Engineer: How does a small protein grip a surface that mixes exposed hydrophobic side chains, charged helices and a strand's backbone? Our target is a Strongyloidea protein, inferred by orthology to be dual specificity protein phosphatase 19.

Target, possibly one domain: MCCVSVQTFSLSHSAFSGVSKRRQKKVERAARMGFVVDLEPDLQLAKICPGLYLGSQDVAGDLSILQSEGITHIANCATGVPNYYPKKFKYLSLEVLDLPWTDIVHDFPKVHGFIKNCVDNGGKVLVHCNAGISRAATFVISYLMAYHHMPLQLALETVKKARPKVRPNVGFMKQLASFEQSLRT

Starting minibinder: MSEFVLRIMEEFIRKHKVGLEELMLYVLEFLSDEEQEEFLEAFLRLEEAERSGSSGSSSEEAREAFLRLMKKAVEKYKKNGFPSPYTVRLRQ

Modelled complex:
Amino acid sequence: MCCVSVQTFSLSHSAFSGVSKRRQKKVERAARMGFVVDLEPDLQLAKICPGLYLGSQDVAGDLSILQSEGITHIANCATGVPNYYPKKFKYLSLEVLDLPWTDIVHDFPKVHGFIKNCVDNGGKVLVHCNAGISRAATFVISYLMAYHHMPLQLALETVKKARPKVRPNVGFMKQLASFEQSLRT
Amino acid sequence: MSEFVLRIMEEFIRKHKVGLEELMLYVLEFLSDEEQEEFLEAFLRLEEAERSGSSGSSSEEAREAFLRLMKKAVEKYKKNGFPSPYTVRLRQ
């Protein structure tokens, strides 16, 4: 009788199950430069209000989800993200960078008009960017402010309730605050 | 990432019509391990130079390496496309 149990712990899991050492280096390098790596697509199609949806480029590339919800219009707000289904949806495309000094207010009239026209004609619009956290969220928040007459904090809370990861960059938050003031005059 | 480094990247990004996240994905997917370390070292030198306010030849060399490696990553993407469908997502 000599059973000696030798425990070899060979689990190499982090938040990225099945991730190779090469991929782990990429994650670490990305983090050191201020980026988060997502190993799974973000397929949330967040309904903000009747006819208005918010999401990432991942749901914008998922035809089954888009058709199942009856999306008719897509506002693509990100430099470097293609229009995935140009023959199936009506697109508005903007080249917006997620940088604090990007003048995002400049594009509010164009995006607001696209949303309003879609919704008024019984359509459904997805507003998206890369991650659906900053650029697209800012356009949706500003639309609620201008067209649903919400104060900035209520508009932000409304959008975060539907999509909790929403967090416009600090420059966009400053521009939304200025936009709120401009709506009073 | 500091506003200083982001402005260097913004000039490149606008010229080449790529997204910021897309550019970083190209660096991580298309450059060799050694080139990725060189890129990271250049990034850290630029961040240190900004923090210290220095503008010596070391920071100029880091800027040149940073831009060169971004250009190489974009060129490799344009020539080859993604080498694998198993591509991760980046976000800020």
């Amino acid at each position: 009788m000599c059973c000696v149990s030798v425990q070899t712990f060979s689990l190499s899991h982090s938040a990225f199950s099945g991730v190779s050492k090469r991929r782990q280096k990429k994650v670490e390098r990305a983090a050191r430069m201020g980026f988060v790596v997502d190993l799974e697509p973000d397929l949330q199609l967040a309904k903000i209000c009747p006819g208005l949806y918010l999401g990432s480029q991942d749901v914008a590339g998922d035809l089954s989800i888009l058709q199942s919800e009856g999306i008719t219009h897509i506002a693509n707000c990100a430099t470097g993200v293609p229009n995935y289904y140009p023959k199936k949806f009506k697109y508005l495309s903007l080249e917006v960078l997620d940088l604090p000094w990007t003048d995002i207010v400049h594009d509010f009239p164009k995006v607001h008009g696209f949303i309003k026209n879609c919704v008024d004609n019984g359509g459904k619009v997805l507003v998206h960017c890369n991650a659906g956290i900053s650029r697209a969220a800012t356009f949706v928040i500003s639309y609620l402010m201008a067209y649903h007459h919400m104060p900035l904090q209520l508009a932000l809370e409304t959008v975060k309730k539907a999509r909790p990861k929403v967090r416009p960059n600090v420059g966009f938050m400053k521009q939304l605050a200025s936009f709120e003031q401009s709506l009073r005059t | 990432m500091s506003e200083f480094v982001l402005r260097i990247m913004e000039e490149f990004i606008r010229k080449h019509k790529v997204g910021l996240e897309e550019l970083m994905l190209y660096v991580l997917e298309f450059l060799s391990d050694e080139e990725q370390e060189e890129f990271l070292e250049a990034f850290l030198r630029l961040e240190e130079a900004e923090r210290s306010g220095s503008s010596g030849s070391s920071s100029e060399e880091a800027r040149e390496a940073f831009l060169r490696l971004m250009k190489k990553a974009v060129e490799k993407y344009k020539k080859n496309g993604f080498p694998s469908p198993y591509t991760v997502r980046l976000r800020q």

Analyst: Every structure and binding outcome here is computed rather than measured. Each step makes substitutions in the parent sequence, meaning the best binder so far.

Engineer: What do L6A and E10D do?

Analyst: They are predicted to weaken binding greatly. Both original residues, in the binder's first helix, lie against target L99 and W101. Alanine loses L99, and the shorter aspartate loses W101, including a hydrogen bond. Reach probably matters here.

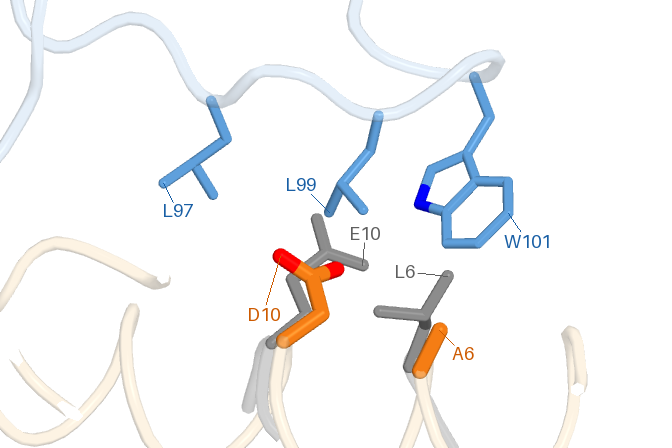
L6A and E10D, with old side chains gray, new ones orange, and target L97, L99 and W101 blue. Each close-up shows one of several predicted models, with close polar atoms joined by dashes; a bond that most other predictions lack is treated as absent in the text.

Engineer: And R7M with E21D?

Analyst: That scores below the parent sequence. Methionine gives up arginine's contact with target W101. Aspartate keeps the salt bridge to target R135, but the binder shifts, and its R89 loses bonds to target D38 and D58.

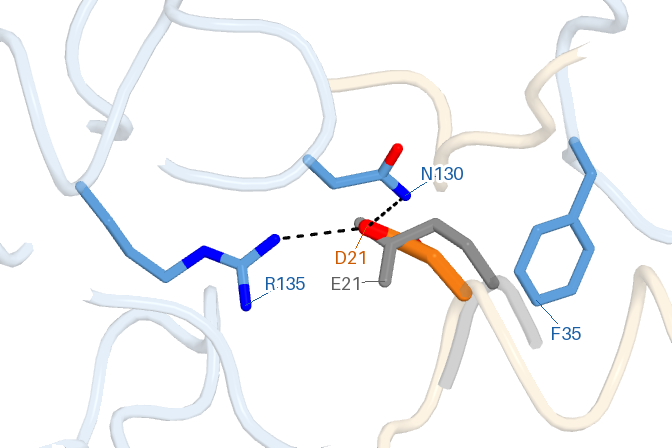
E21D beside target F35, N130 and R135.

Engineer: What about E10P and K17A?

Analyst: The variant is far less likely to bind, by the model, and has no reliable placement. Binder K17 only grazes the target, so I suspect proline, which disrupts helices and cannot supply glutamate's hydrogen bond to target W101.

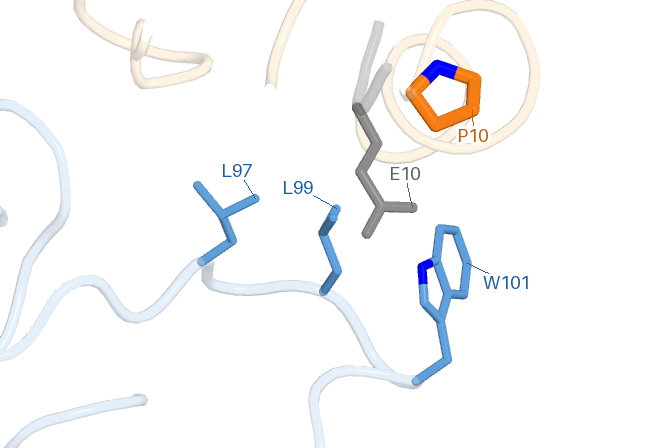
E10P laid onto the earlier pose, with target L97, L99 and W101.

Engineer: How do E10L and D33L fare?

Analyst: They come out far behind in the prediction. Binder L10 still meets target L99 and W101, but without the hydrogen bond. In the binder's third helix, L33 forfeits salt bridges to target K25 and R29. Hydrophobic contact apparently cannot replace these polar bonds.

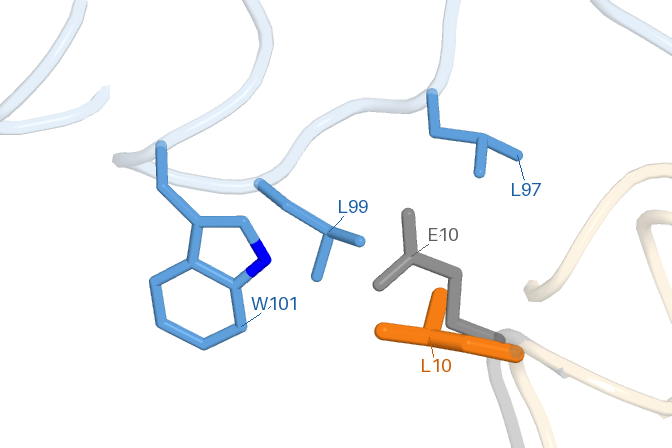
E10L beside target L97, L99 and W101.

Engineer: What follows from F43Y and R89Y?

Analyst: A better predicted binder, which becomes the parent sequence. Either ring at binder position 43 touches target M33. The binder's strand appears to slide: position 89 trades backbone pairing with target D38 for V36, and a salt bridge to target D58 for packing against V36, A131 and I133. That nonpolar patch plausibly suits tyrosine, though neither substitution is tested alone.

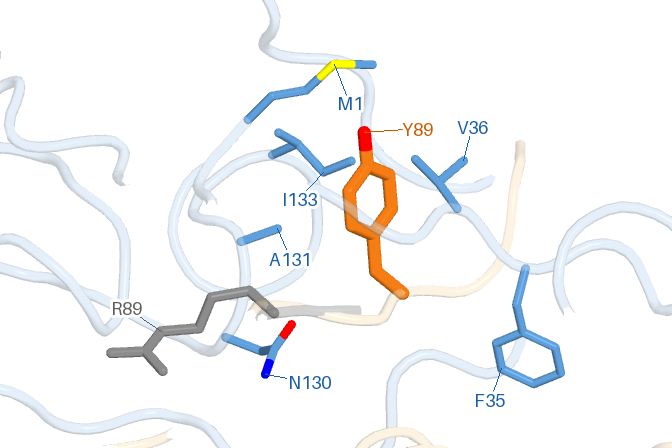
R89Y, with the old binder laid onto the new pose, near target M1, F35, V36, N130, A131 and I133.

Engineer: Then E29G with Y43F?

Analyst: This scores below the new parent sequence. Phenylalanine keeps contact with target M33, while glycine removes a salt bridge to target K26 and may loosen the binder's second helix. The tyrosine hydroxyl's value remains unresolved.

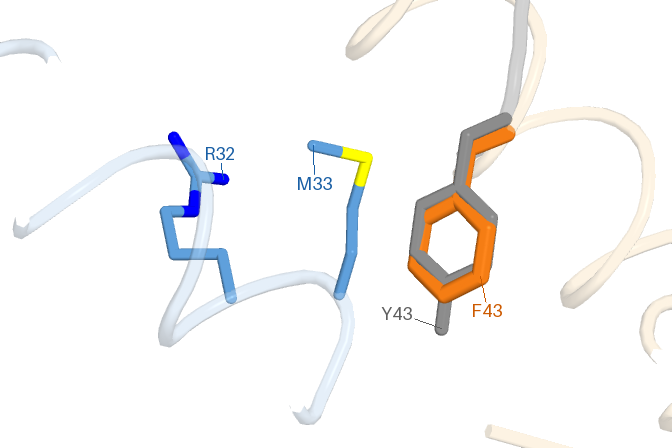
Y43F beside target R32 and M33.

Engineer: And E29D with Y89M?

Analyst: Binding is predicted to weaken. Aspartate still pairs with target K26. Methionine preserves the backbone bond to target V36 but stops packing against it, perhaps covering the patch less well than a ring.

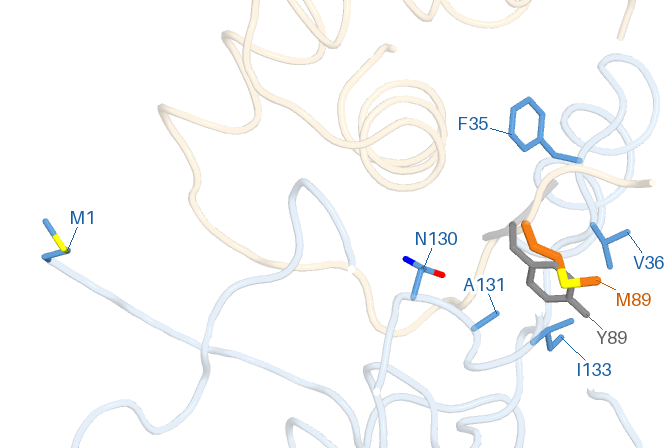
Y89M among target M1, F35, V36, N130, A131 and I133.

Engineer: What happens with L40I and L90E?

Analyst: They make a much poorer predicted binder. Isoleucine retains contact with target R32 and M33 and adds R29. Glutamate puts a charge on the binder's strand against hydrophobic target F35, where shedding water is probably costly.

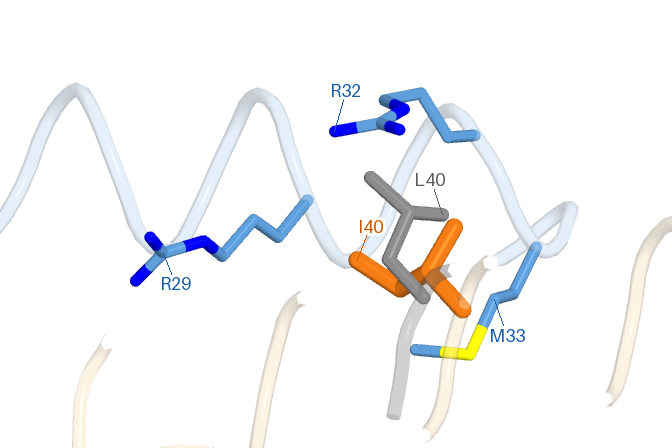
L40I beside target R29, R32 and M33.

Engineer: Suppose R7M comes with E10W?

Analyst: That step scores far below the parent sequence. The new tryptophan touches target W101 without hydrogen bonding, and in the shifted pose binder positions 3, 6 and 7 all lose W101. The large ring may crowd this site.

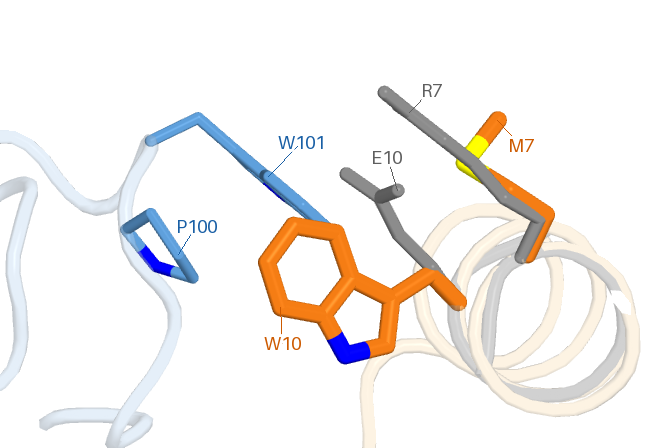
R7M and E10W, with the old binder laid onto the new pose, near target P100 and W101.

Engineer: How about V18S and E29D?

Analyst: They are predicted to weaken binding sharply. Binder loop position 18 still brushes target T79, and the salt bridge to target K26 survives, so the contacts do not explain the drop.

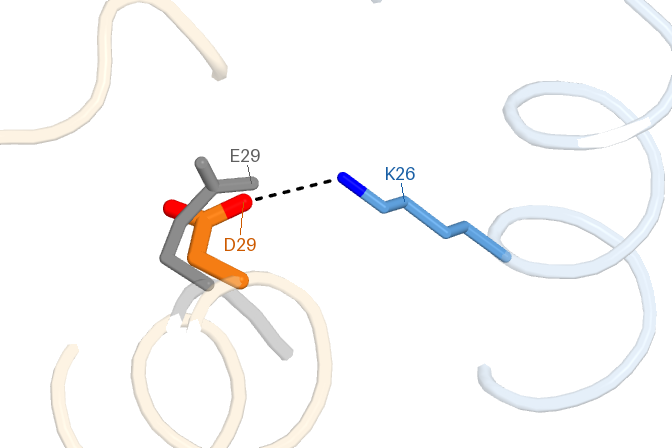
E29D beside target K26.

Engineer: And Y89V with R91L?

Analyst: The pair comes out behind in the prediction. Both backbone bonds persist, and leucine touches target V36 as arginine does. Valine packs against target I133 but loses V36 and A131, suggesting it is too small.

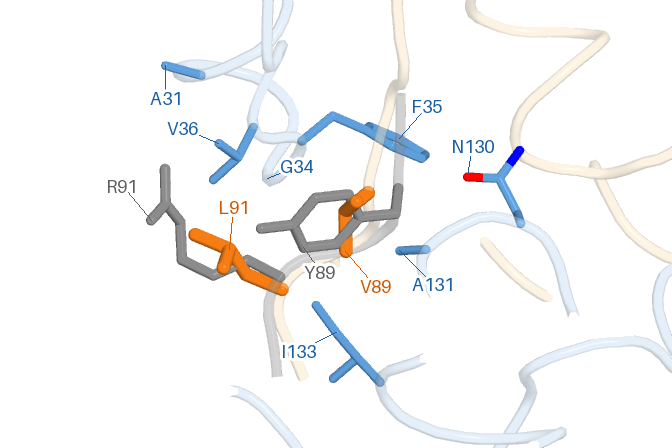
Y89V and R91L near target A31, G34, F35, V36, N130, A131 and I133.

Engineer: What do V18I and E22Q give?

Analyst: They are predicted to strengthen binding, and both carry forward. Isoleucine lightly touches target L97 as well as T79. Glutamine, in the second helix, stays against target G80 without the charge. Either might help, but such small contact changes establish no cause.

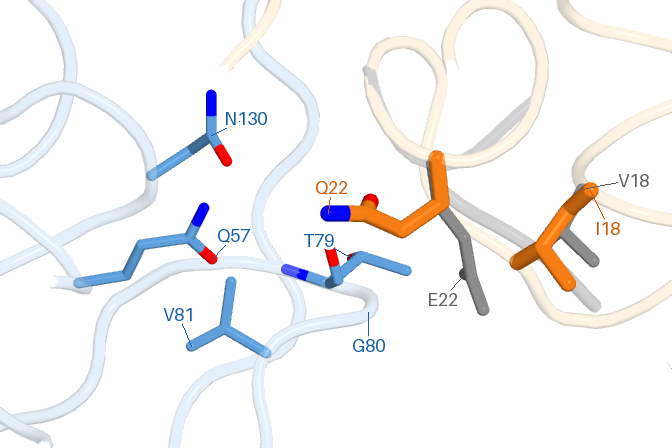
V18I and E22Q near target Q57, T79, G80, V81 and N130.

Engineer: And T87Y with Y89L?

Analyst: By the model, this is much less likely to bind. Both strand residues now rest against target V37, and their backbone bonds to target D38 and V36 vanish. Lost strand pairing is the likely cost.

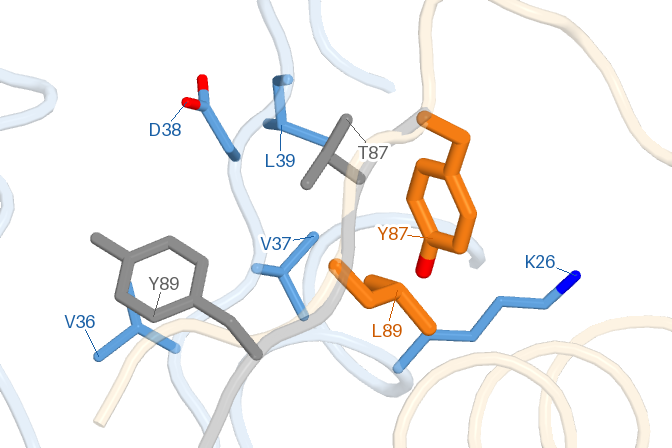
T87Y and Y89L, with the old binder laid onto the new pose, near target K26, V36, V37, D38 and L39.

Engineer: What about M1W and D33N?

Analyst: They score far below the parent sequence. Tryptophan keeps contact with target M33 and F35 and adds a hydrogen bond to the M33 backbone. Asparagine reduces the salt bridge with target R29 to a hydrogen bond. Lost charge or added bulk could be responsible.

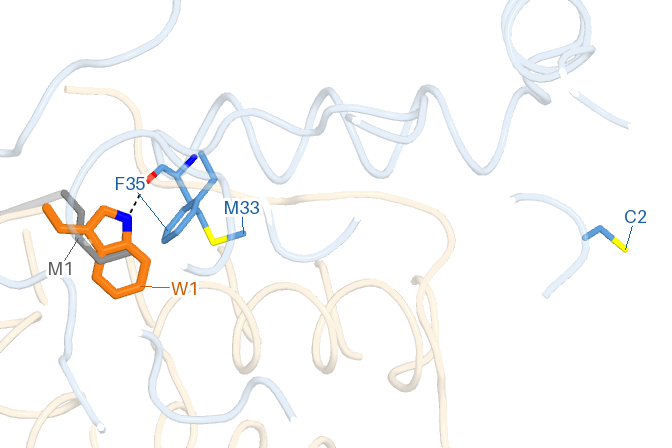
M1W beside target C2, M33 and F35.

Engineer: How do F30N and S84R fare?

Analyst: They come out ahead in the prediction and join the parent sequence. Binder position 30 has no stable target contact either way. Unlike serine, arginine reaches from its loop to hydrogen bond with target Q57 and form a salt bridge with D58. That plausibly helps, though F30N may contribute.

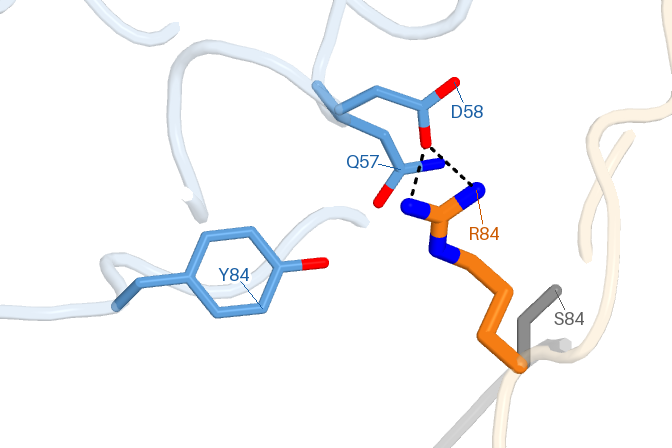
S84R beside target Q57, D58 and Y84.

Engineer: And T87F with Y89R?

Analyst: The result is a poorer predicted binder. Strand pairing holds, and the new arginine keeps tyrosine's contacts while adding a salt bridge to target D38. However, phenylalanine settles against target Q57 and D58, and binder R84 loses its hydrogen bond to Q57, possibly through crowding.

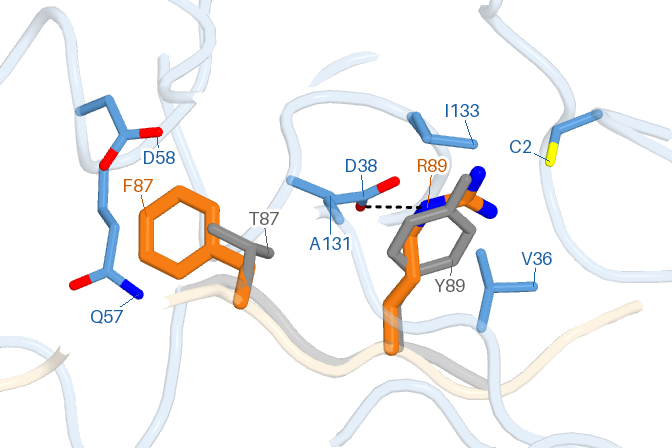
T87F and Y89R near target C2, V36, D38, Q57, D58, A131 and I133.

Engineer: What do M70A and R91A do?

Analyst: Predicted binding is about unchanged, and the parent sequence stays. Binder position 70, in the fourth helix, has no lasting target contact. Binder A91 loses packing against target G34 and V36 but keeps the backbone bond to G34, suggesting that side chain matters little.

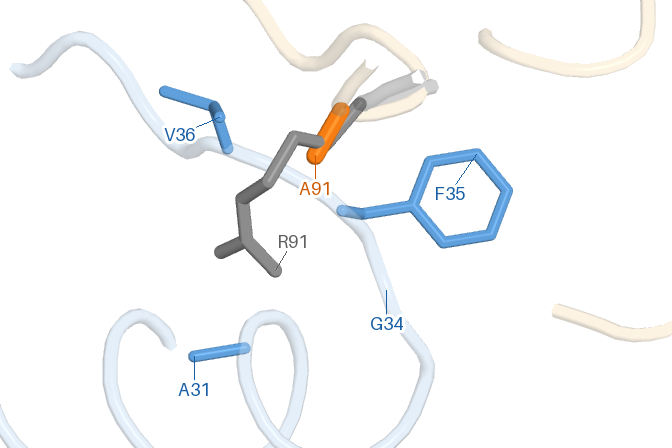
R91A beside target A31, G34, F35 and V36.

Engineer: Which design is best overall?

Analyst: The one carrying V18I, E22Q, F30N, F43Y, S84R and R89Y. It is a far better predicted binder than the start, with a confidently modelled interface.

Its sequence: MSEFVLRIMEEFIRKHKIGLEQLMLYVLENLSDEEQEEFLEAYLRLEEAERSGSSGSSSEEAREAFLRLMKKAVEKYKKNGFPRPYTVYLRQ

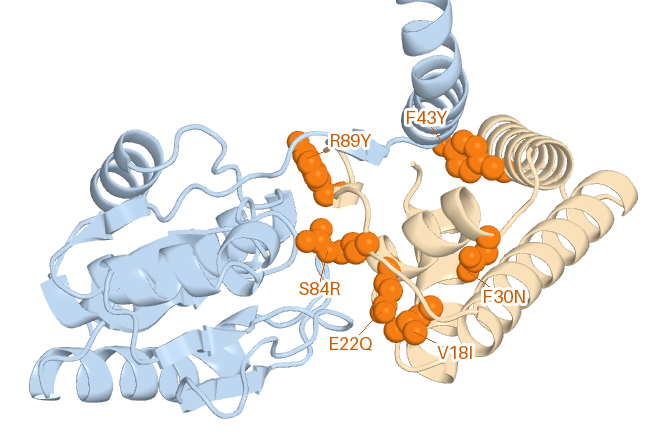
The whole complex, with the target pale blue, the binder pale orange and side chains that differ from the start as orange spheres.

Engineer: So what does this target want from a binder?

Analyst: Substitutions come in pairs, so individual preferences are inferences. The predictions favor a binder strand paired with target G34, V36 and D38, with compact threonine at binder position 87, tyrosine at 89 over target V36, A131 and I133, and hydrophobic leucine at 90 against target F35. Nearby, they favor binder R84 reaching target Q57 and D58.

Around target L99 and W101, they favor binder L6 and R7 for packing and E10 for its hydrogen bond. Acidic binder E29 and D33 complement target K26 and R29, an aromatic at binder position 43 meets target M33, and binder I18 and neutral Q22 sit by target T79 and G80.

The predictions argue against replacing binder E10, removing the acids facing the target's basic helix, placing charge against target F35, or adding bulk at binder position 87.